A tyrosine on a helix, with leucines, aspartates and a lysine nearby, marks the site on this glutaredoxin from Methanomicrobiaceae. The binder is a nanobody. Every structure and binding outcome here comes from computation, and none from measurement.

Target: MEFTHIEGDGHIAVTLFSLSTCGHCKRTKAFLEENGVAYDYIDVDLLDGDTLTEVYDLVKTYNPRGSFPTLVIGERKTVIVGDRLDEIASALELAV

Starting binder: EVQLVESGGGLVQAGGSLRLSCVASGIGANLDAMAWYRQPPGNERDWVATILEAATRYADSVKGRFTVSRDNAKNTLYLQMNSLEPEDTATYYCWDLLKKIWGQGTLVTVSS

A model of the two together, with the target as the first chain:
């Protein structure tokens, strides 16, 4: 399972499950990058075969609806679904 | 237990259009991760299209001609097939990627 790493401030672990053509996913990526946040992401729609099935199953363990984006933050695995930028900022303790 | 039932197949002239349906029924039925396959006479099943949540992907041979969609209120997956060619003749199956369940298939015959 290969994630793409984006450099930034990495003191809080950030994992993003996304679709490559999803507007809300693009807004989430842009928000993280504009705020200098390190994160790992995977575009689930670009996966094939068993890998796609395994990753989508994993997404559903965090977000039973299986919707995108699904963002997982920190060791406690705080899950934010959708491009809820205010919630993301709060979870990452970003200045508002 | 989830069951998949395809329908909408039939005989159509080359250049024509046809819409296939796949109805999912049973407890836990869900259309988030679905695919269409086809089996030409005397051949293996070939992948046609996948729908994962909002994203769709297509085999090169059907891009621009086929469109996969779903209606969650009816628990139904669709395959809209346009500009049909004799090479599209096959039994078409829907496939649930997570539950690994096939439908029974619906036959499409494209005549020249």
């Amino acid at each position: 399972m290969e994630f793409t790493h984006i450099e930034g401030d990495g003191h809080i672990a950030v994992t993003l499950f996304s679709l490559s053509t999803c507007g809300h996913c693009k807004r989430t990526k842009a928000f993280l990058e504009e705020n200098g946040v390190a994160y790992d992401y995977i575009d689930v729609d670009l996966l094939d075969g068993d890998t796609l099935t395994e990753v989508y199953d994993l997404v559903k363990t965090y977000n039973p609806r299986g919707s995108f984006p699904t963002l997982v933050i920190g060791e406690r695995k705080t899950v934010i679904v959708g491009d809820r930028l205010d919630e993301i900022a709060s979870a990452l303790e970003l200045a508002v | 237990e989830v069951q998949l039932v395809e329908s909408g197949g039939g005989l159509v002239q080359a250049g024509g259009s046809l819409r296939l349906s796949c109805v999912a029924s049973g407890i836990g039925a869900n259309l988030d991760a679905m695919a269409w396959y086809r089996q030409p006479p005397g051949n293996e099943r070939d992948w046609v299209a996948t729908i994962l949540e909002a994203a769709t992907r297509y085999a090169d041979s059907v891009k621009g001609r086929f469109t996969v969609s779903r209606d969650n209120a009816k628990n139904t997956l669709y395959l809209q097939m346009n500009s049909l060619e004799p090479e599209d003749t096959a039994t078409y199956y829907c496939w649930d990627l997570l539950k690994k369940i096939w439908g029974q298939g619906t036959l499409v015959t494209v005549s020249s």

Numbering is sequential along each chain, rather than by an antibody scheme. At the start, the binder's D32, A33 and L98 touch that tyrosine, the target's Y56. Mutations are always in the binder, and each mutant is compared with the working design, the best so far.

## Mutant 1: positions 30 and 55

Which way does predicted binding move with N30->L/A55->N?

Prediction: Sharply downward. The binder's N30 only grazes the target's K60, while A55 in CDR2 rests against the target's L19 and D45. Asparagine may crowd that spot, but the mutant has no reliable pose to confirm this.

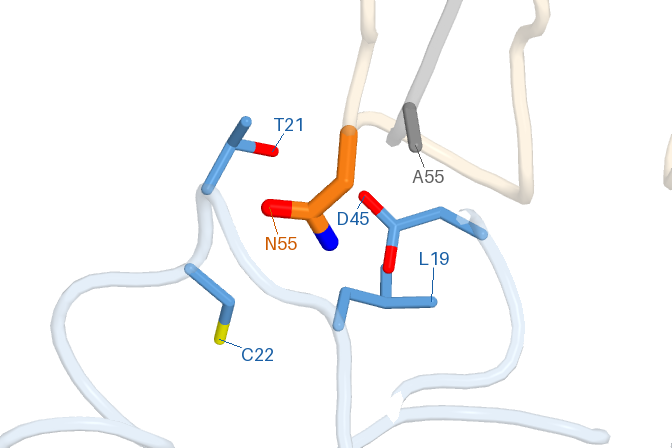
A55->N near the target's L19, T21 and D45, with the old side chain gray, the new one orange and target residues blue. Here and below, any dashes link polar atoms that lie close in one sampled model; the text counts only contacts that most of the models share.

## Mutant 2: positions 32 and 52

With D32->P/L52->D, is the binder expected to hold on differently?

Prediction: Yes, it loses much of its hold. No dependable pose emerges. Proline cannot keep D32's salt bridge to the target's K60. The binder's L52 lies against the target's V44, D45, L52 and Y56, a largely greasy patch where aspartate would probably be costly to bury.

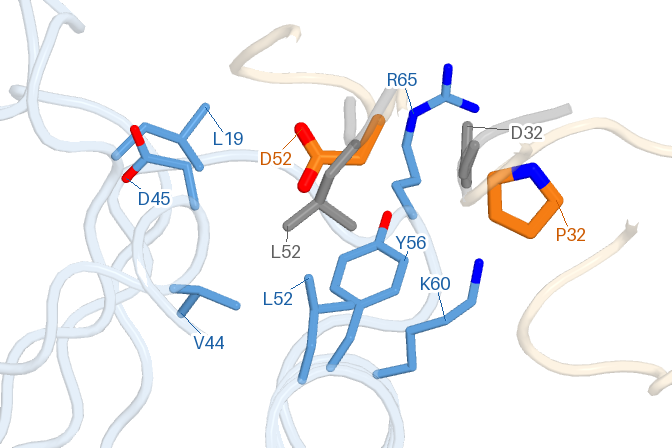
D32->P/L52->D laid onto the earlier pose, near the target's V44, D45, Y56 and K60.

## Mutant 3: positions 33 and 52

How does A33->G/L52->N compare with the working design in computed affinity?

Prediction: It falls far short. Glycine removes the methyl group touching the target's Y56, and asparagine brings a polar amide to the greasy patch. Either loss could explain why the binder cannot be placed with confidence.

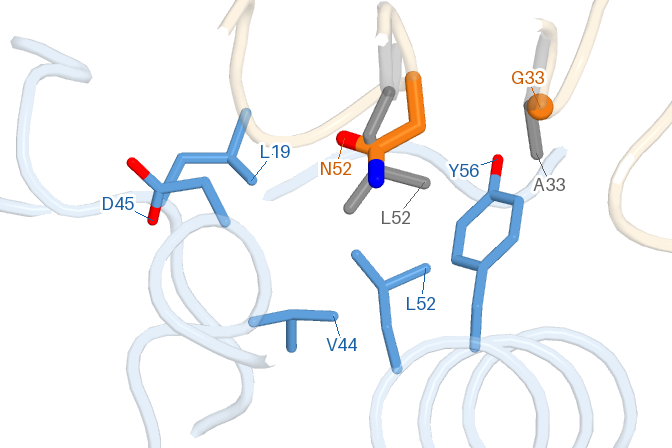
A33->G/L52->N laid onto the earlier pose, near the target's V44, L52 and Y56.

## Mutant 4: positions 53 and 98

Is the modelled effect of E53->Q/L98->K positive, negative or null?

Prediction: About null, so the working design stays. The binder's Q53 trades packing on the target's S67 and F68 for packing on L19 and a hydrogen bond to F68's backbone. The binder's K98 still touches the target's Y56 and adds hydrogen bonds to K60 and R65. Elsewhere, the binder's K100 gains a salt bridge while D32 loses one. Gains and losses seem to cancel.

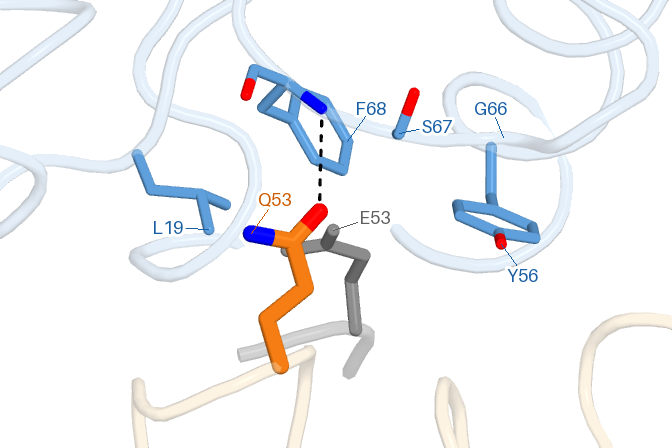
E53->Q near the target's L19, S67 and F68.

## Mutant 5: positions 52 and 54

Is L52->I/A54->W a predicted upgrade?

Prediction: No, a downgrade. Isoleucine keeps contact with the target's L52 and Y56 but lets go of V44 and D45. Where alanine just brushes the target's L19, tryptophan reaches T21 and C22. The added surface does not yield a net gain.

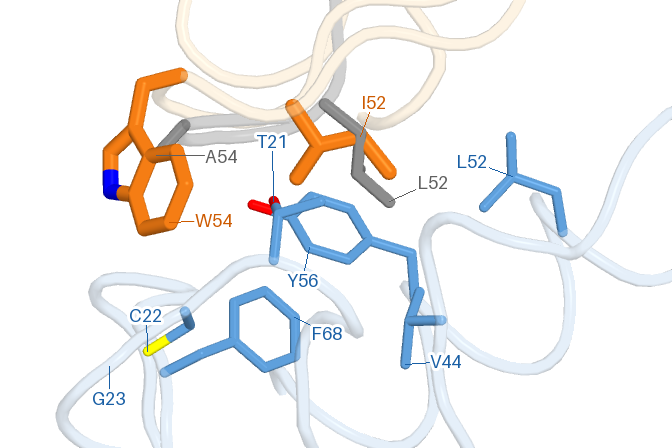
L52->I/A54->W near the target's T21, C22, L52 and Y56.

## Mutant 6: positions 52 and 98

Does L52->N/L98->D affect computed binding?

Prediction: It seems to: binding weakens greatly. Both binder leucines pack against the target's Y56, and both become shorter, polar residues. Lost hydrophobic contact is a likely cause, though the pose is too uncertain to inspect.

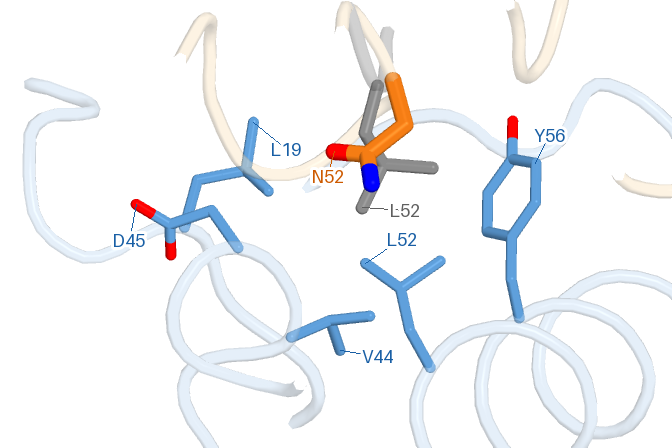
L52->N laid onto the earlier pose, near the target's V44, L52 and Y56.

## Mutant 7: positions 54 and 57

In which direction does A54->V/R57->N move predicted binding?

Prediction: Steeply downward. The binder's R57 forms a salt bridge with the target's D48 and a hydrogen bond to L47's backbone. Asparagine gives up the charge, while valine adds bulk near the target's L19. Without a trustworthy pose, neither mutation can be singled out.

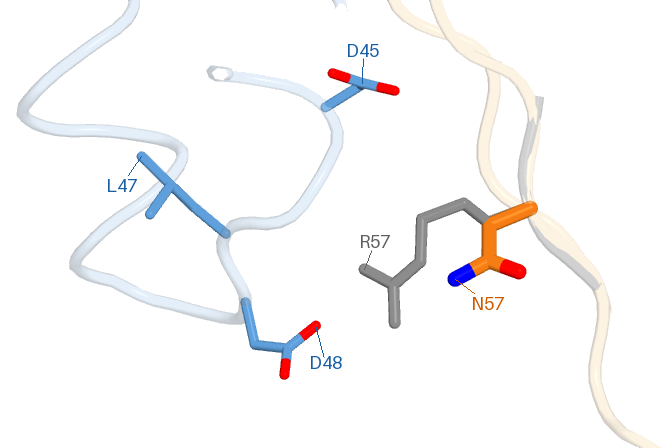
R57->N laid onto the earlier pose, near the target's D45, L47 and D48.

## Mutant 8: positions 55 and 57

If we swap in A55->M/R57->G, does the modelled grip change?

Prediction: Yes, it loosens severely, and no convincing complex forms. Glycine removes the side chain that reaches the target's L47 and D48. Methionine may also overfill the space by the target's L19 and D45, as suspected for asparagine at position 55.

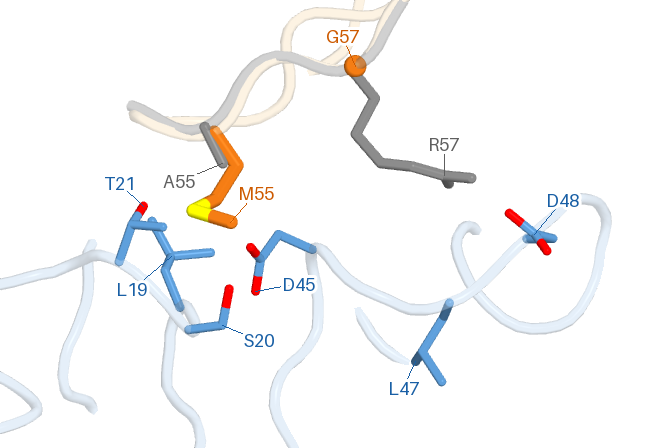
A55->M/R57->G laid onto the earlier pose, near the target's L19, D45, L47 and D48.

## Mutant 9: positions 33 and 57

How does the expected affinity of A33->S/R57->P compare?

Prediction: It outperforms the working design and replaces it. Serine keeps alanine's packing on the target's Y56 and adds a hydrogen bond. Proline abandons arginine's polar contacts and only skims the target's D45 and L52.

The pose shifts, bringing the binder's W47, T50 and L52 against the target's G49, L52 and F68, respectively. The binder's L52 leaves the target's V44, and D32 loses its salt bridge. The benefit may come from the serine, the new seating or both.

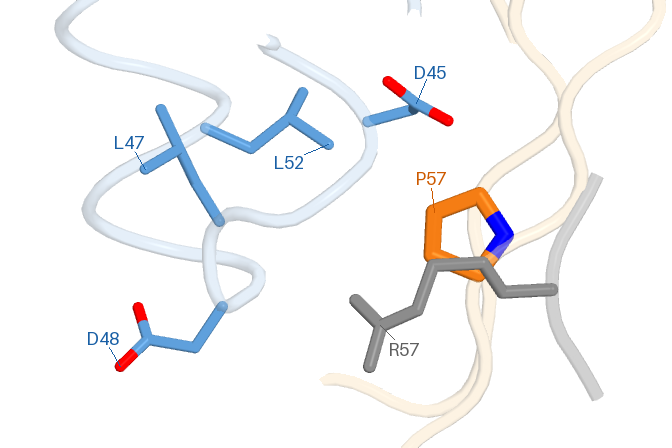
R57->P near the target's D45, L47, D48 and L52.

## Mutant 10: positions 97 and 100

Is the computed effect of L97->M/K100->Q on affinity positive, negative or null?

Prediction: Negative. In the working design's CDR3, L97 packs on the target's Y56 and K100 pairs with its D57. The mutant docks differently, with M97 on the target's F3 and D40, and Q100 by T15, Y62, V72 and K77. Losing the charge pair may help dislodge it.

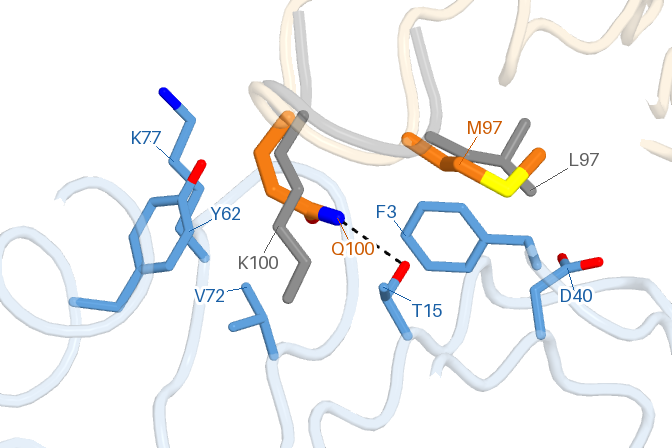
L97->M/K100->Q with the old binder laid onto the new pose, near the target's F3, D40, Y62 and K77.

## Mutant 11: positions 57 and 98

Is P57->L/L98->M expected to be an upgrade?

Prediction: No, a large downgrade, with no settled pose. The binder's P57 makes little contact, while L98 packs on the target's K60 and bonds to it through the backbone. Both replacements are hydrophobic, and the contacts do not explain so large a drop.

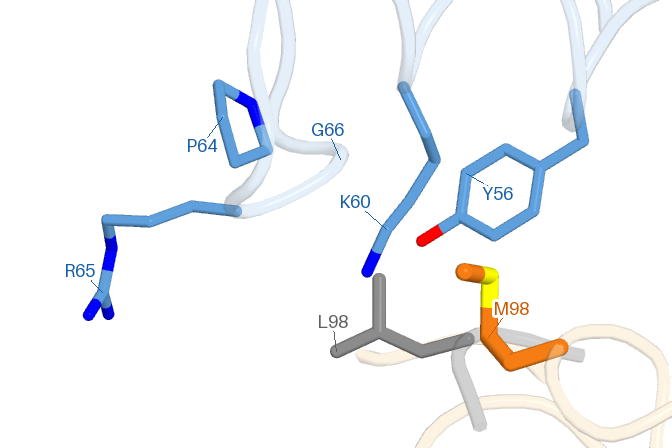
L98->M near the target's Y56, K60 and R65.

## Mutant 12: positions 32 and 100

Does D32->S/K100->Y alter predicted binding?

Prediction: It seems to: binding is far weaker, and the placement is unreliable. The binder's D32 no longer has a steady target contact, so suspicion falls on tyrosine, which cannot replace K100's salt bridge to the target's D57.

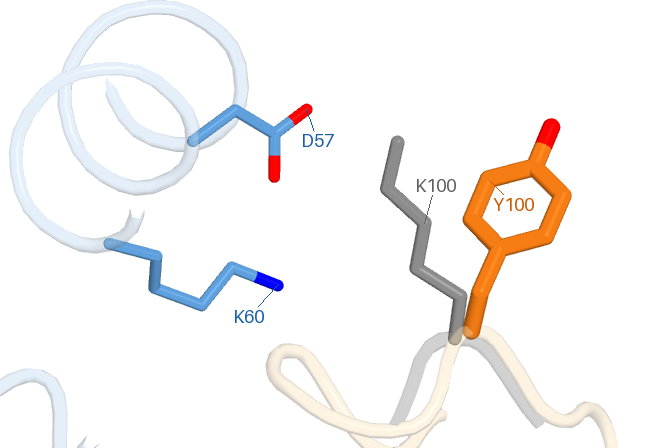
K100->Y laid onto the earlier pose, near the target's D57 and K60.

## Mutant 13: positions 53 and 98

Where does modelled binding go with E53->I/L98->Y?

Prediction: Downward. Isoleucine lacks the polar group with which the binder's E53 bonds to the backbone of the target's F68, and tyrosine is bulkier than the leucine beside the target's K60. The binder relocates, putting I53 on the target's A13, V72 and G74, and Y98 near H5, V14 and D40. These many new contacts apparently fail to compensate.

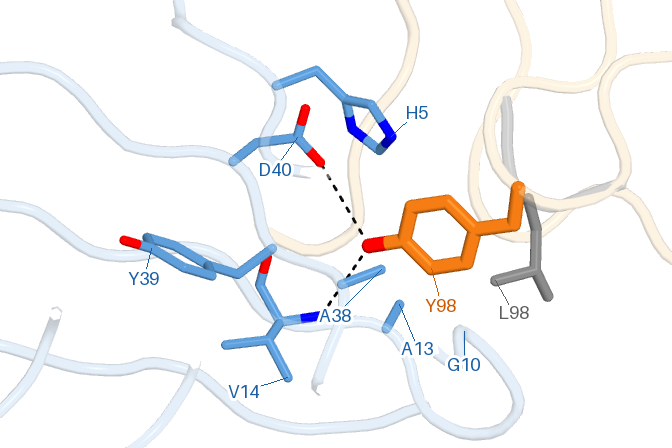
L98->Y with the old binder laid onto the new pose, near the target's H5, V14 and D40.

## Mutant 14: positions 33 and 52

With S33->A/L52->F, is the predicted hold any different?

Prediction: Yes, it is much poorer, with no credible pose. Alanine removes the hydrogen bond to the target's Y56. Phenylalanine may be too large for leucine's place among the target's L19, Y56 and F68.

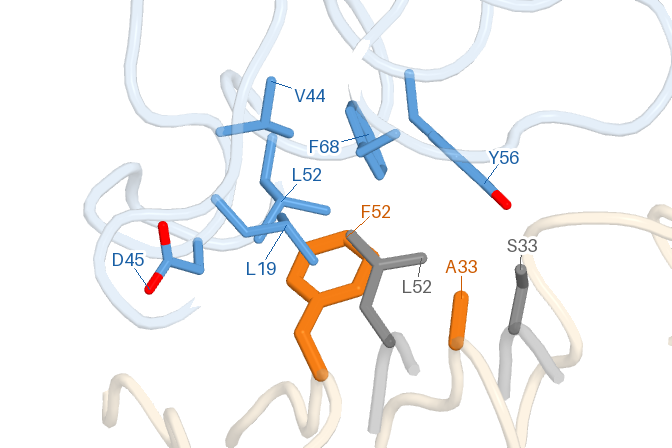
S33->A/L52->F near the target's L19, Y56 and F68.

## Mutant 15: positions 52 and 57

How does L52->I/P57->N measure up in computed affinity?

Prediction: It far outperforms the working design and takes over. Isoleucine keeps the target's L19 and F68 but leaves Y56. Where proline hardly touches, asparagine hydrogen-bonds to the backbone of the target's D45 and L46, plausibly driving the gain. Both mutations appear in earlier, poorer mutants, so partner mutations and pose seem to matter.

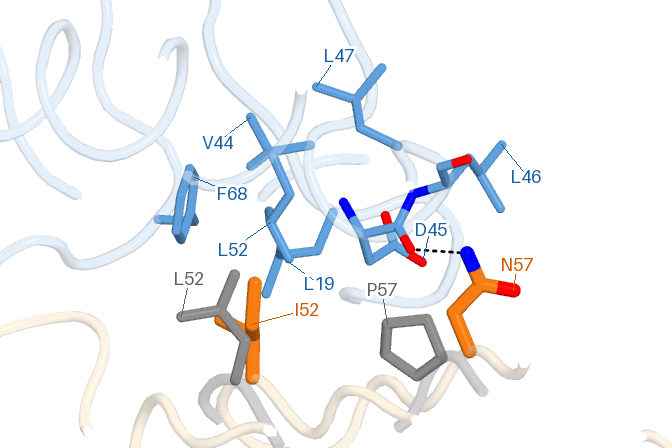
L52->I/P57->N near the target's L19, D45, L46 and F68.

## Mutant 16: positions 50 and 52

Is the predicted effect of T50->S/I52->L positive, negative or null?

Prediction: Positive, and both mutations carry forward. Serine eases away from the target's L52, on which threonine packs. The restored leucine keeps the target's L19 and exchanges F68 for V44 and D45. The smaller neighbor may let it settle better.

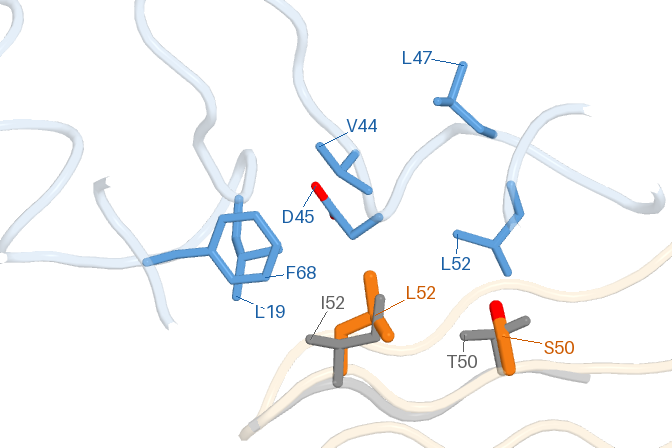
T50->S/I52->L near the target's L19, V44, D45 and L52.

## Mutant 17: positions 53 and 98

Is E53->D/L98->I a modelled upgrade?

Prediction: No, a steep downgrade. Aspartate, one carbon shorter, loses the hydrogen bond to the target's F68 and scarcely reaches L19. Isoleucine retains the target's Y56 and the backbone bond to K60, but stops packing on K60. Reach and shape seem to count even when chemistry is conserved.

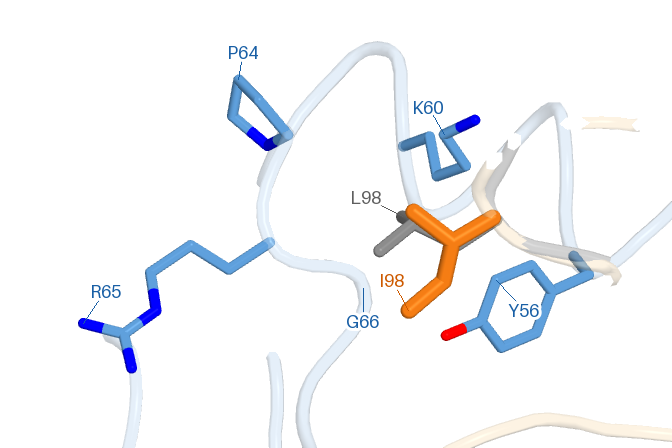
L98->I near the target's Y56 and K60.

## Mutant 18: positions 50 and 98

Does S50->R/L98->R affect expected binding?

Prediction: It seems to: binding weakens drastically, leaving the pose unresolved. One arginine replaces a small serine by the target's L52, the other a leucine on its Y56 and K60. Crowding is plausible. Charge at binder position 98 is a less convincing cause, since mutant 4 tolerates lysine there.

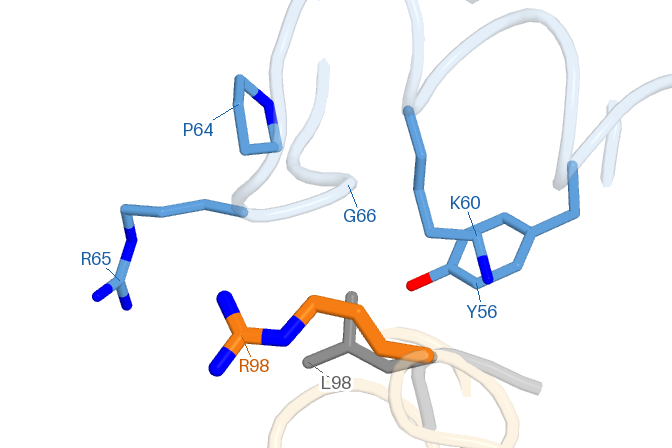
L98->R near the target's Y56, K60 and R65.

## Mutant 19: positions 33 and 50

Which way does S33->F/S50->F move computed binding?

Prediction: Far downward. The binder adopts another pose, with F33 on the target's L52, T53 and Y56, and F50 on L19 and D45. Serine's hydrogen bond to the target's Y56 disappears, and the rings probably need more room than the previous pose allows.

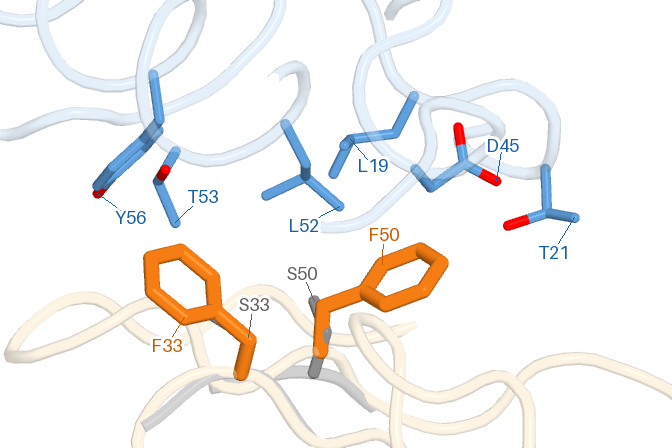
S33->F/S50->F with the old binder laid onto the new pose, near the target's L19, D45, L52 and Y56.

## What this target wants

The best design is mutant 16, which differs from the start by A33->S/T50->S/R57->N. It is predicted to bind far better, with a confidently modelled interface.

Final binder: EVQLVESGGGLVQAGGSLRLSCVASGIGANLDSMAWYRQPPGNERDWVASILEAATNYADSVKGRFTVSRDNAKNTLYLQMNSLEPEDTATYYCWDLLKKIWGQGTLVTVSS

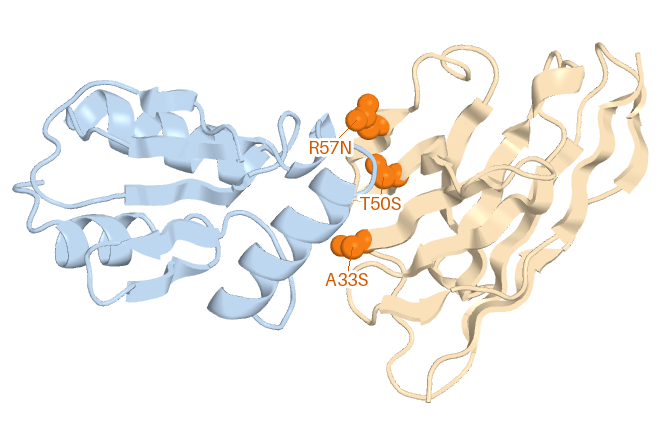
The final complex, with the target pale blue, the binder pale orange and side chains that differ from the start as orange spheres.

Since mutations come in pairs, individual preferences remain inferences. Around the target's Y56, the predictions favor a small hydrogen-bonding serine at binder position 33 and leucines at 97 and 98, whose backbones also bond to the target's K60. Against the target's L19 and D45, they favor leucine at binder position 52 and alanine at 55, with 50 and 54 kept small.

Polar contacts complete the favored interface. The binder's N57 bonds to the backbone of the target's D45, L46 and L47, and position 53 needs the reach of glutamate or glutamine to meet the backbone of the target's F68. The binder's K100 pairs with the target's D57, W95 bonds to its T53, and framework W47 covers its D48 and G49.

The predictions argue against polar or aromatic residues at binder position 52, added bulk at 33, 50, 54 or 55, shortening 53, and removing the charge at 100.